# Mutations in a nanobody designed against DDX59

The target was human probable ATP-dependent RNA helicase DDX59.

Target sequence: NVRQIILWVEDPAKKKKLFEILNDKKLFKPPVLVFVDCKLGADLLSEAVQKITGLKSISIHSEKSQIERKNILKGLLEGDYEVVVSTGVLGRGLDLISVRLVVNFDMPSSMDEYVHQIGRVGRLGQNGTAITFINNNSKRLFWDIAKRVKPTGSILPPQLLNSP

Starting nanobody (VHH) sequence: QVQLQESGGGLVQPGSSLRLSCAASGFTFSDYAMHWVRQAPGKGPEWVSSISGSGGSTNYATSVKGRFSISRDNPSKTLYLQMNSLRPEDSAVYYCARYSYDSGRWELSTFDYRGQGTQVTVSS

Backbone model:
Amino acid sequence: NVRQIILWVEDPAKKKKLFEILNDKKLFKPPVLVFVDCKLGADLLSEAVQKITGLKSISIHSEKSQIERKNILKGLLEGDYEVVVSTGVLGRGLDLISVRLVVNFDMPSSMDEYVHQIGRVGRLGQNGTAITFINNNSKRLFWDIAKRVKPTGSILPPQLLNSP
Amino acid sequence: QVQLQESGGGLVQPGSSLRLSCAASGFTFSDYAMHWVRQAPGKGPEWVSSISGSGGSTNYATSVKGRFSISRDNPSKTLYLQMNSLRPEDSAVYYCARYSYDSGRWELSTFDYRGQGTQVTVSS
Repeated sequence: NVRQIILWVEDPAKKKKLFEILNDKKLFKPPVLVFVDCKLGADLLSEAVQKITGLKSISIHSEKSQIERKNILKGLLEGDYEVVVSTGVLGRGLDLISVRLVVNFDMPSSMDEYVHQIGRVGRLGQNGTAITFINNNSKRLFWDIAKRVKPTGSILPPQLLNSP
Repeated sequence: QVQLQESGGGLVQPGSSLRLSCAASGFTFSDYAMHWVRQAPGKGPEWVSSISGSGGSTNYATSVKGRFSISRDNPSKTLYLQMNSLRPEDSAVYYCARYSYDSGRWELSTFDYRGQGTQVTVSS
């Protein structure tokens, strides 16, 4: 029940692609989780989301306390935030949130984490979408990604399929 | 080319209201958040308010919350700021602005597109 979309996006184009997704009325359904690979990136991207799109956005990462993370996740549920940008360090409260859209801005470093991250979509019986940006920085995972996604019928980027 | 033009400023007494307008062209207006920023003489710029591209999310600086209201009309590509209960400290040149994001992946561009501004003067 998770629609998995893989997009080939080079690092300099990732922000523009994210903003296009967040402005797309068919894809953007708050609450939205966006995953990045580092805490400075989470802070900077959440600020950019707020400034460029005007959506209520905040970051979660390891330097935020467990209480603060729980308050942010409660705010996401209550509509105080429309977009949360997170590293892979998620508090226990996120498991209670039903999100409609996950964007892996950065591909996680393992397939186990990929599965965890896309698993935030469609909880409580709702369908959802997971969009993942990929490029050569994650080439060691290309085979595993193709193996998981190809049976779902989603079209994979040719750059991934043609990688040696 | 992005173009923004503010209007509606003037000289008013404390407690009065003004409505500022900003005409936008040169970009897909509804895709971008719009902001009001003000600058008093001898001070740095102060962010006042923002509104999302759809108009569904608004945010305000603490100094104006409850008194100012931001809105937009996407078909006419016009941004508004309704300013009520004006105070002398609200006196400034008001600019409408849009952020740019044409820098590298993690660097947010600091270049703001903004107009020439409209003067608001609240005299005691």

All structures and binding outcomes described here were computed, not measured.

## Trial 1: Y99W/R105M/L108W

With Y99W/R105M/L108W, the binder was predicted to perform like the starting design, which remained the baseline. All three positions lay in CDR3. W99 packed against target K51, as the tyrosine had. M105 touched target D11 and P12 but lacked the arginine's salt bridges to target D11, D37 and D106 and its backbone hydrogen bond to K15. Position 108 exchanged target A48 and K51 for K15, L44, L45 and F105. The added hydrophobic packing may have offset the lost charge pairing.

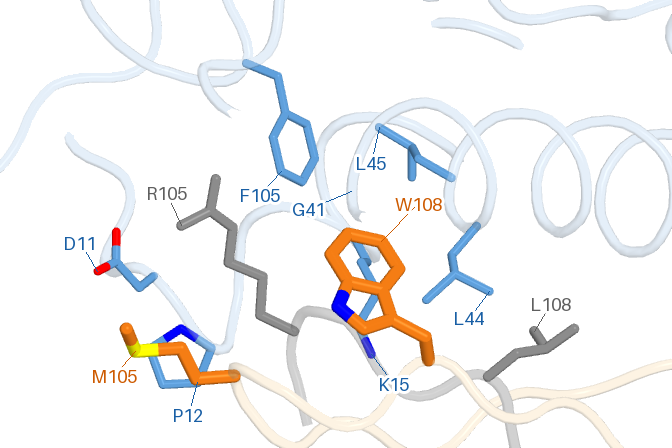
L108W and R105M near target D11, P12, L44, L45 and F105, with old side chains in gray, new ones in orange and target residues in blue. The close-ups each come from a single predicted structure, whose polar contacts are dashed; the discussion ignores those that don't recur across predictions.

## Trial 2: L108W

The L108W variant's predicted affinity increased greatly, and it became the baseline. Whereas leucine had rested on target A48 and K51, the larger indole reached K15, G41, L44, L45 and F105, probably burying more of this largely hydrophobic patch. Binder T110 gained packing and a hydrogen bond with target K51, while binder W106 lost contact with target G41. By comparison, Y99W and R105M together had apparently cancelled this benefit in trial 1.

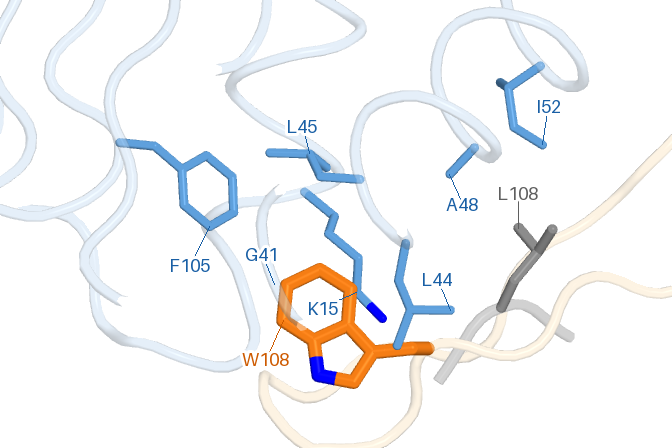
L108W among target K15, G41, L44, L45, A48 and F105.

## Trial 3: A33T/S57T/G104I

With A33T/S57T/G104I, the binder ranked far below the baseline in predicted binding. Previously, A33 in CDR1 had formed a backbone hydrogen bond with target I52, S57 in CDR2 had hydrogen-bonded to target E82, and the G104 backbone in CDR3 had bonded to target K15. The variant could not be placed reliably on the target. Branched side chains at 33 and 104 may have obstructed close backbone approaches, but no mutation was tested separately.

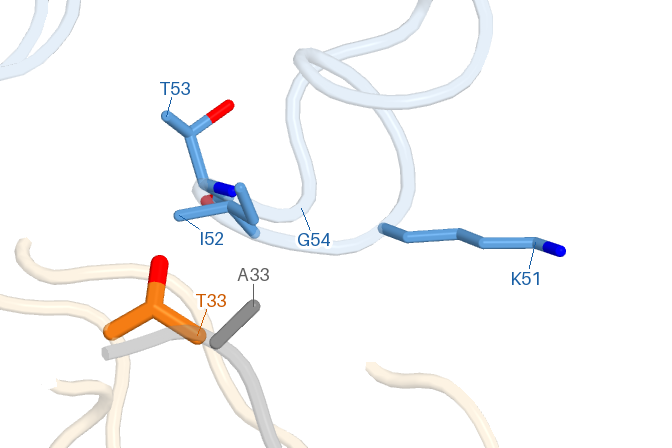
A33T beside target K51, I52, T53 and G54.

## Trial 4: S100G/W108P

Swapping in S100G/W108P probably weakened predicted binding, and the baseline was kept. CDR3 position 100 only grazed target I52 as either residue. P108 lay against target E47, A48 and K51, vacating the patch that tryptophan had covered. The pose shifted, adding CDR1 contacts and a backbone hydrogen bond from binder G53 to target T53, but binder T110 lost its hold on target K51. The gains seemingly fell short of replacing the aromatic packing.

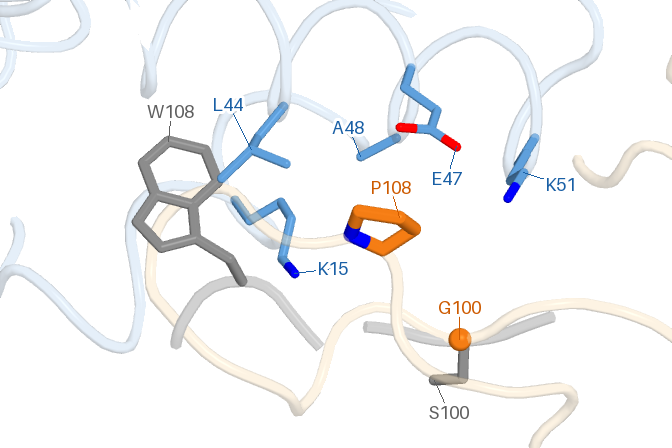
W108P and S100G near target K15, L44, E47, A48 and K51, with the old binder overlaid on the new pose.

## Trial 5: S52R/S57D/W106Y

With S52R/S57D/W106Y, the modelled binder appeared to bind about as tightly as the baseline, which was retained. In CDR2, R52 formed a salt bridge with target E82, while position 57 lost its hydrogen bond to that residue. In CDR3, where W106 had lacked a stable contact, Y106 packed against target V36, G41, L44 and F105 and hydrogen-bonded to D37 and D106. The pose shifted, and losses elsewhere, including binder H35 packing on target K51, may have balanced these gains.

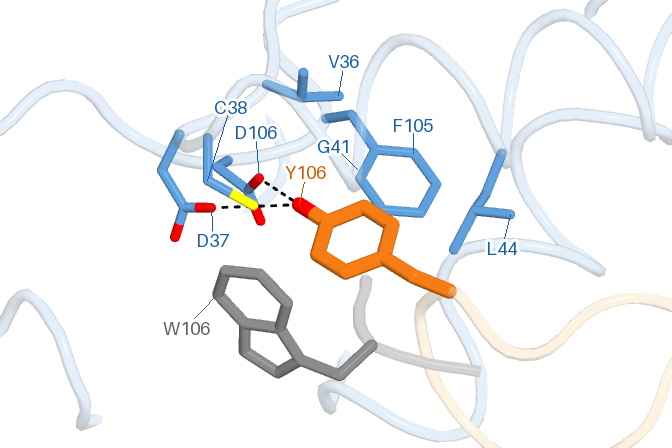
W106Y near target V36, D37, G41, F105 and D106, with the old binder overlaid on the new pose.

## Trial 6: A33Y/H35L/S57D/S100W

The A33Y/H35L/S57D/S100W binder was predicted to underperform the baseline by a wide margin and was discarded. No dependable pose emerged. In CDR1, leucine could not reproduce the hydrogen bond from H35 to the target K51 backbone, and tyrosine at 33 may have crowded target I52 and T53. The other mutations removed the serine that bonded to target E82 and added bulk near target I52. Their individual effects were unresolved.

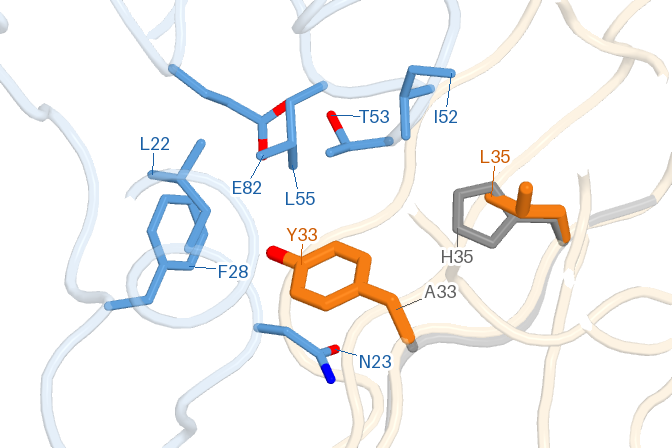
A33Y and H35L near target N23, I52, T53 and L55, with the old binder overlaid on the new pose.

## Trial 7: S100G/W106Y/W108P/T110D

The S100G/W106Y/W108P/T110D variant's computed affinity increased, making it the new baseline. In a shifted pose, Y106 packed against target V36, C38, G41, L45 and F105 and hydrogen-bonded to D37 and D106. P108 lay on target L44, E47 and A48. G100 still only grazed target I52, D110 lost the threonine's contacts with target A48 and K51, and binder G53 gained a backbone bond to target T53.

This variant differed from that of trial 4 only by W106Y/T110D, so that pair accounted for the better result. Plausibly, Y106 refilled the patch vacated by W108 while offering a hydroxyl to its acidic edge.

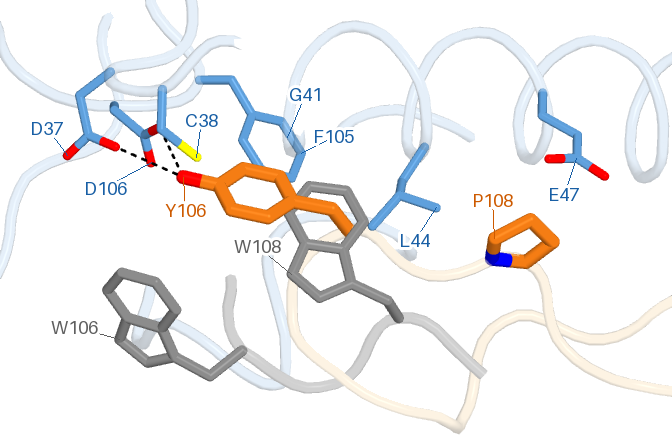
W106Y and W108P near target D37, G41, L44, E47, F105 and D106, with the old binder overlaid on the new pose.

## Trial 8: S52R

Introducing S52R alone left a weaker predicted binder, and it was not adopted. Serine had touched target G54, whereas arginine packed against L55 and formed a salt bridge with E82. However, binder H35 and G53 lost their hydrogen bonds to the target backbone at K51 and T53. The new charge pair may have been worth less than those bonds.

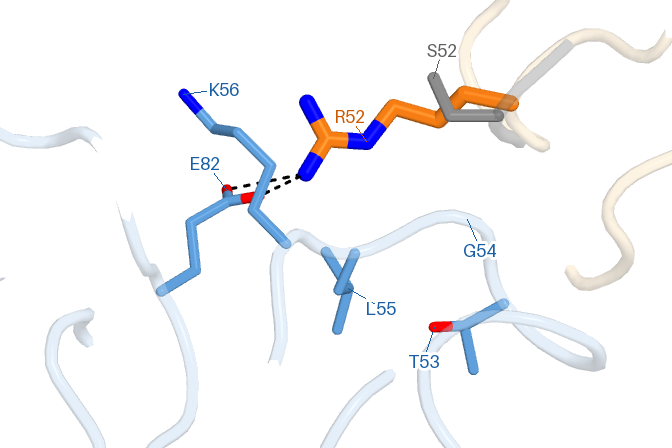
S52R beside target T53, G54, L55 and E82.

## Trial 9: S52R/S57D/P108L/D110G

With S52R/S57D/P108L/D110G, the modelled binder appeared to bind more tightly and became the baseline. R52 again paired with target E82, now touching both G54 and L55, and the hydrogen bonds lost in trial 8 survived. L108 covered target E47, A48, K51 and I52, while binder Y106 picked up target L44. D57 only brushed target K56, and position 110 had no stable contact before or after. Leucine's longer reach along the target helix may have helped, but the gain could be assigned only to the combination.

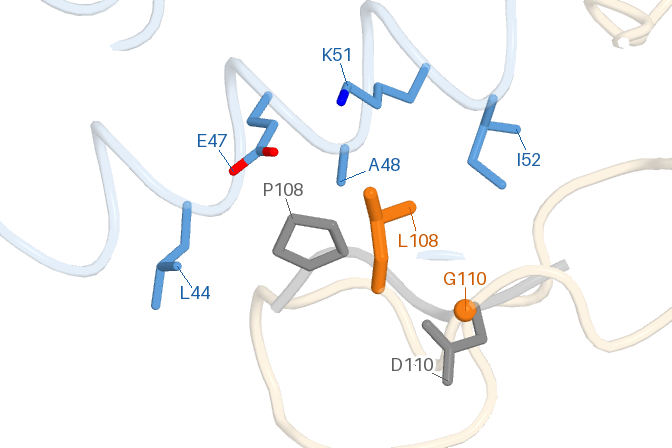
P108L and D110G with target L44, E47, A48, K51 and I52.

## Trial 10: S30D

The S30D binder was predicted to perform like the baseline, which stayed unchanged. Neither serine nor aspartate at this CDR1 position held a contact with the target, so the added charge probably had no partner to attract or repel.

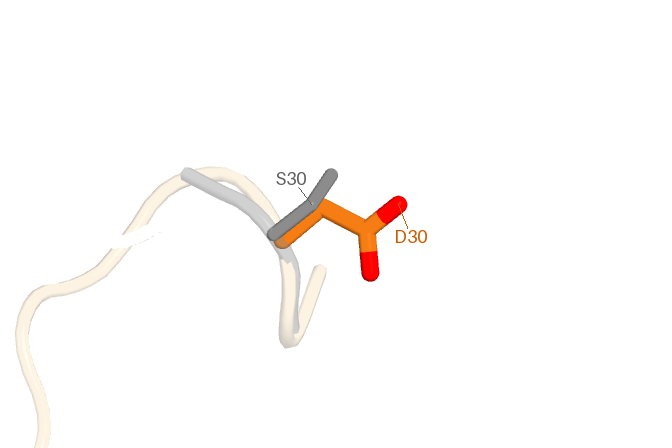
S30D, with no target residue near enough to be drawn.

## Trial 11: G56S

The G56S variant's predicted affinity was maintained, and the mutation was not carried forward. This CDR2 position made no lasting target contact in either form. Binder Y99 gained a hydrogen bond to target K51 while binder G53 lost its bond to target T53, possibly an even exchange.

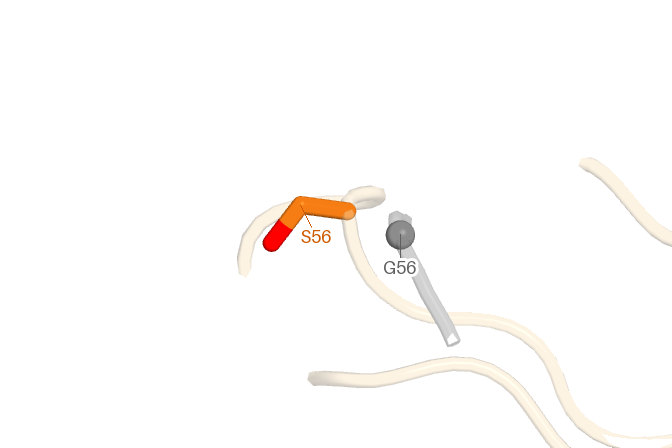
G56S, with no target residue within drawing range.

## Trial 12: S109P

With S109P, the binder ranked below the baseline in predicted binding and was set aside. Neither residue engaged the target steadily, yet elsewhere in CDR3, Y101 lost packing on target K15 and I52, and E107 on target L44. Proline restricts backbone geometry and lacks an amide hydrogen, so it may have distorted the loop.

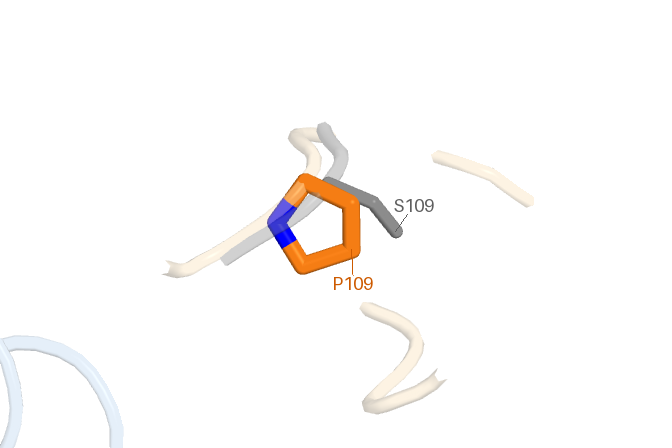
S109P, with no target residue close enough to appear.

## Trial 13: D57Y

Swapping in D57Y gave a weaker predicted binder, so aspartate was kept. Tyrosine packed against target K56, which aspartate had only brushed, and binder R52, Y99 and D102 gained polar contacts. Meanwhile, packing was lost between binder Y99 and target I52 and between binder R105 and target D11. The contacts did not clearly explain the decline.

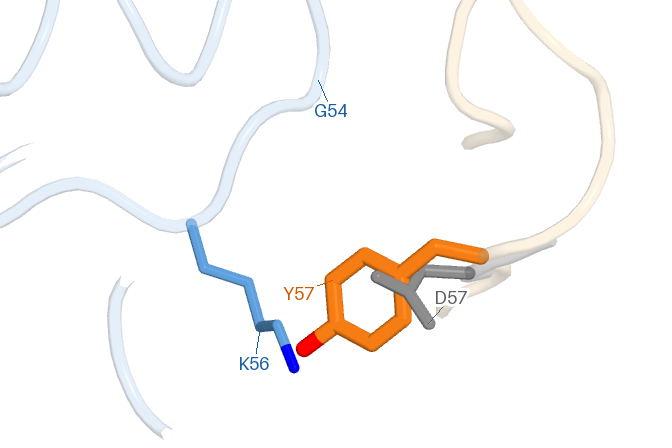
D57Y beside target G54 and K56.

## Trial 14: L108P/S109G/G110Y

With L108P/S109G/G110Y, the modelled binder appeared to bind less tightly, and the baseline stood. P108 retained target E47, A48 and K51 but not I52, while positions 109 and 110 still lacked stable contacts. Binder Y101 lost packing on target K15 and I52, and binder G53 lost its backbone bond to target T53. As in trial 12, altered CDR3 geometry may have been responsible, outweighing new contacts from binder Y32 and Y99.

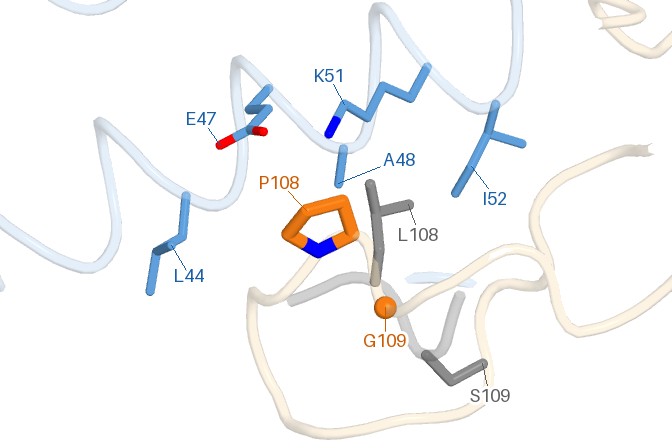
L108P and S109G near target L44, E47, A48, K51 and I52.

## Final design: S52R/S57D/S100G/W106Y/T110G

The best design came from trial 9. It had a confidently modelled interface and was predicted to bind far better than the starting nanobody.

Final sequence: QVQLQESGGGLVQPGSSLRLSCAASGFTFSDYAMHWVRQAPGKGPEWVSSIRGSGGDTNYATSVKGRFSISRDNPSKTLYLQMNSLRPEDSAVYYCARYGYDSGRYELSGFDYRGQGTQVTVSS

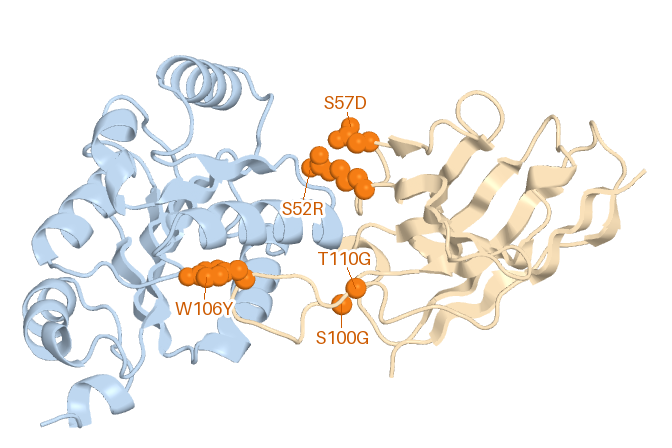
The final complex, with the target in pale blue, the binder in pale orange and side chains that differ from the start as orange spheres.

## What the predictions favored

CDR3 carried most of the interface. The predictions favored an aromatic side chain on target G41, L44, L45 and F105, supplied by binder W108 or by Y106, which also hydrogen-bonded to target D106. Alongside Y106, the best design had aliphatic L108 on the target helix from E47 to I52. Positively charged binder R105 paired with target D11, D37 and D106, binder Y99 and Y101 covered target K51, I52 and F19, and the CDR3 backbone hydrogen-bonded to target K15.

Outside CDR3, the favored design kept small residues at binder 33 and 53, whose backbones paired with target I52 and T53. Binder R52 reached target E82 but was favored only in combination with other mutations. The predictions disfavored proline at binder 109, tyrosine at 57 and, probably, removing W108 without a replacement such as Y106. The largest predicted losses came from the two combinations that enlarged binder A33 while also changing G104 or H35, among other positions.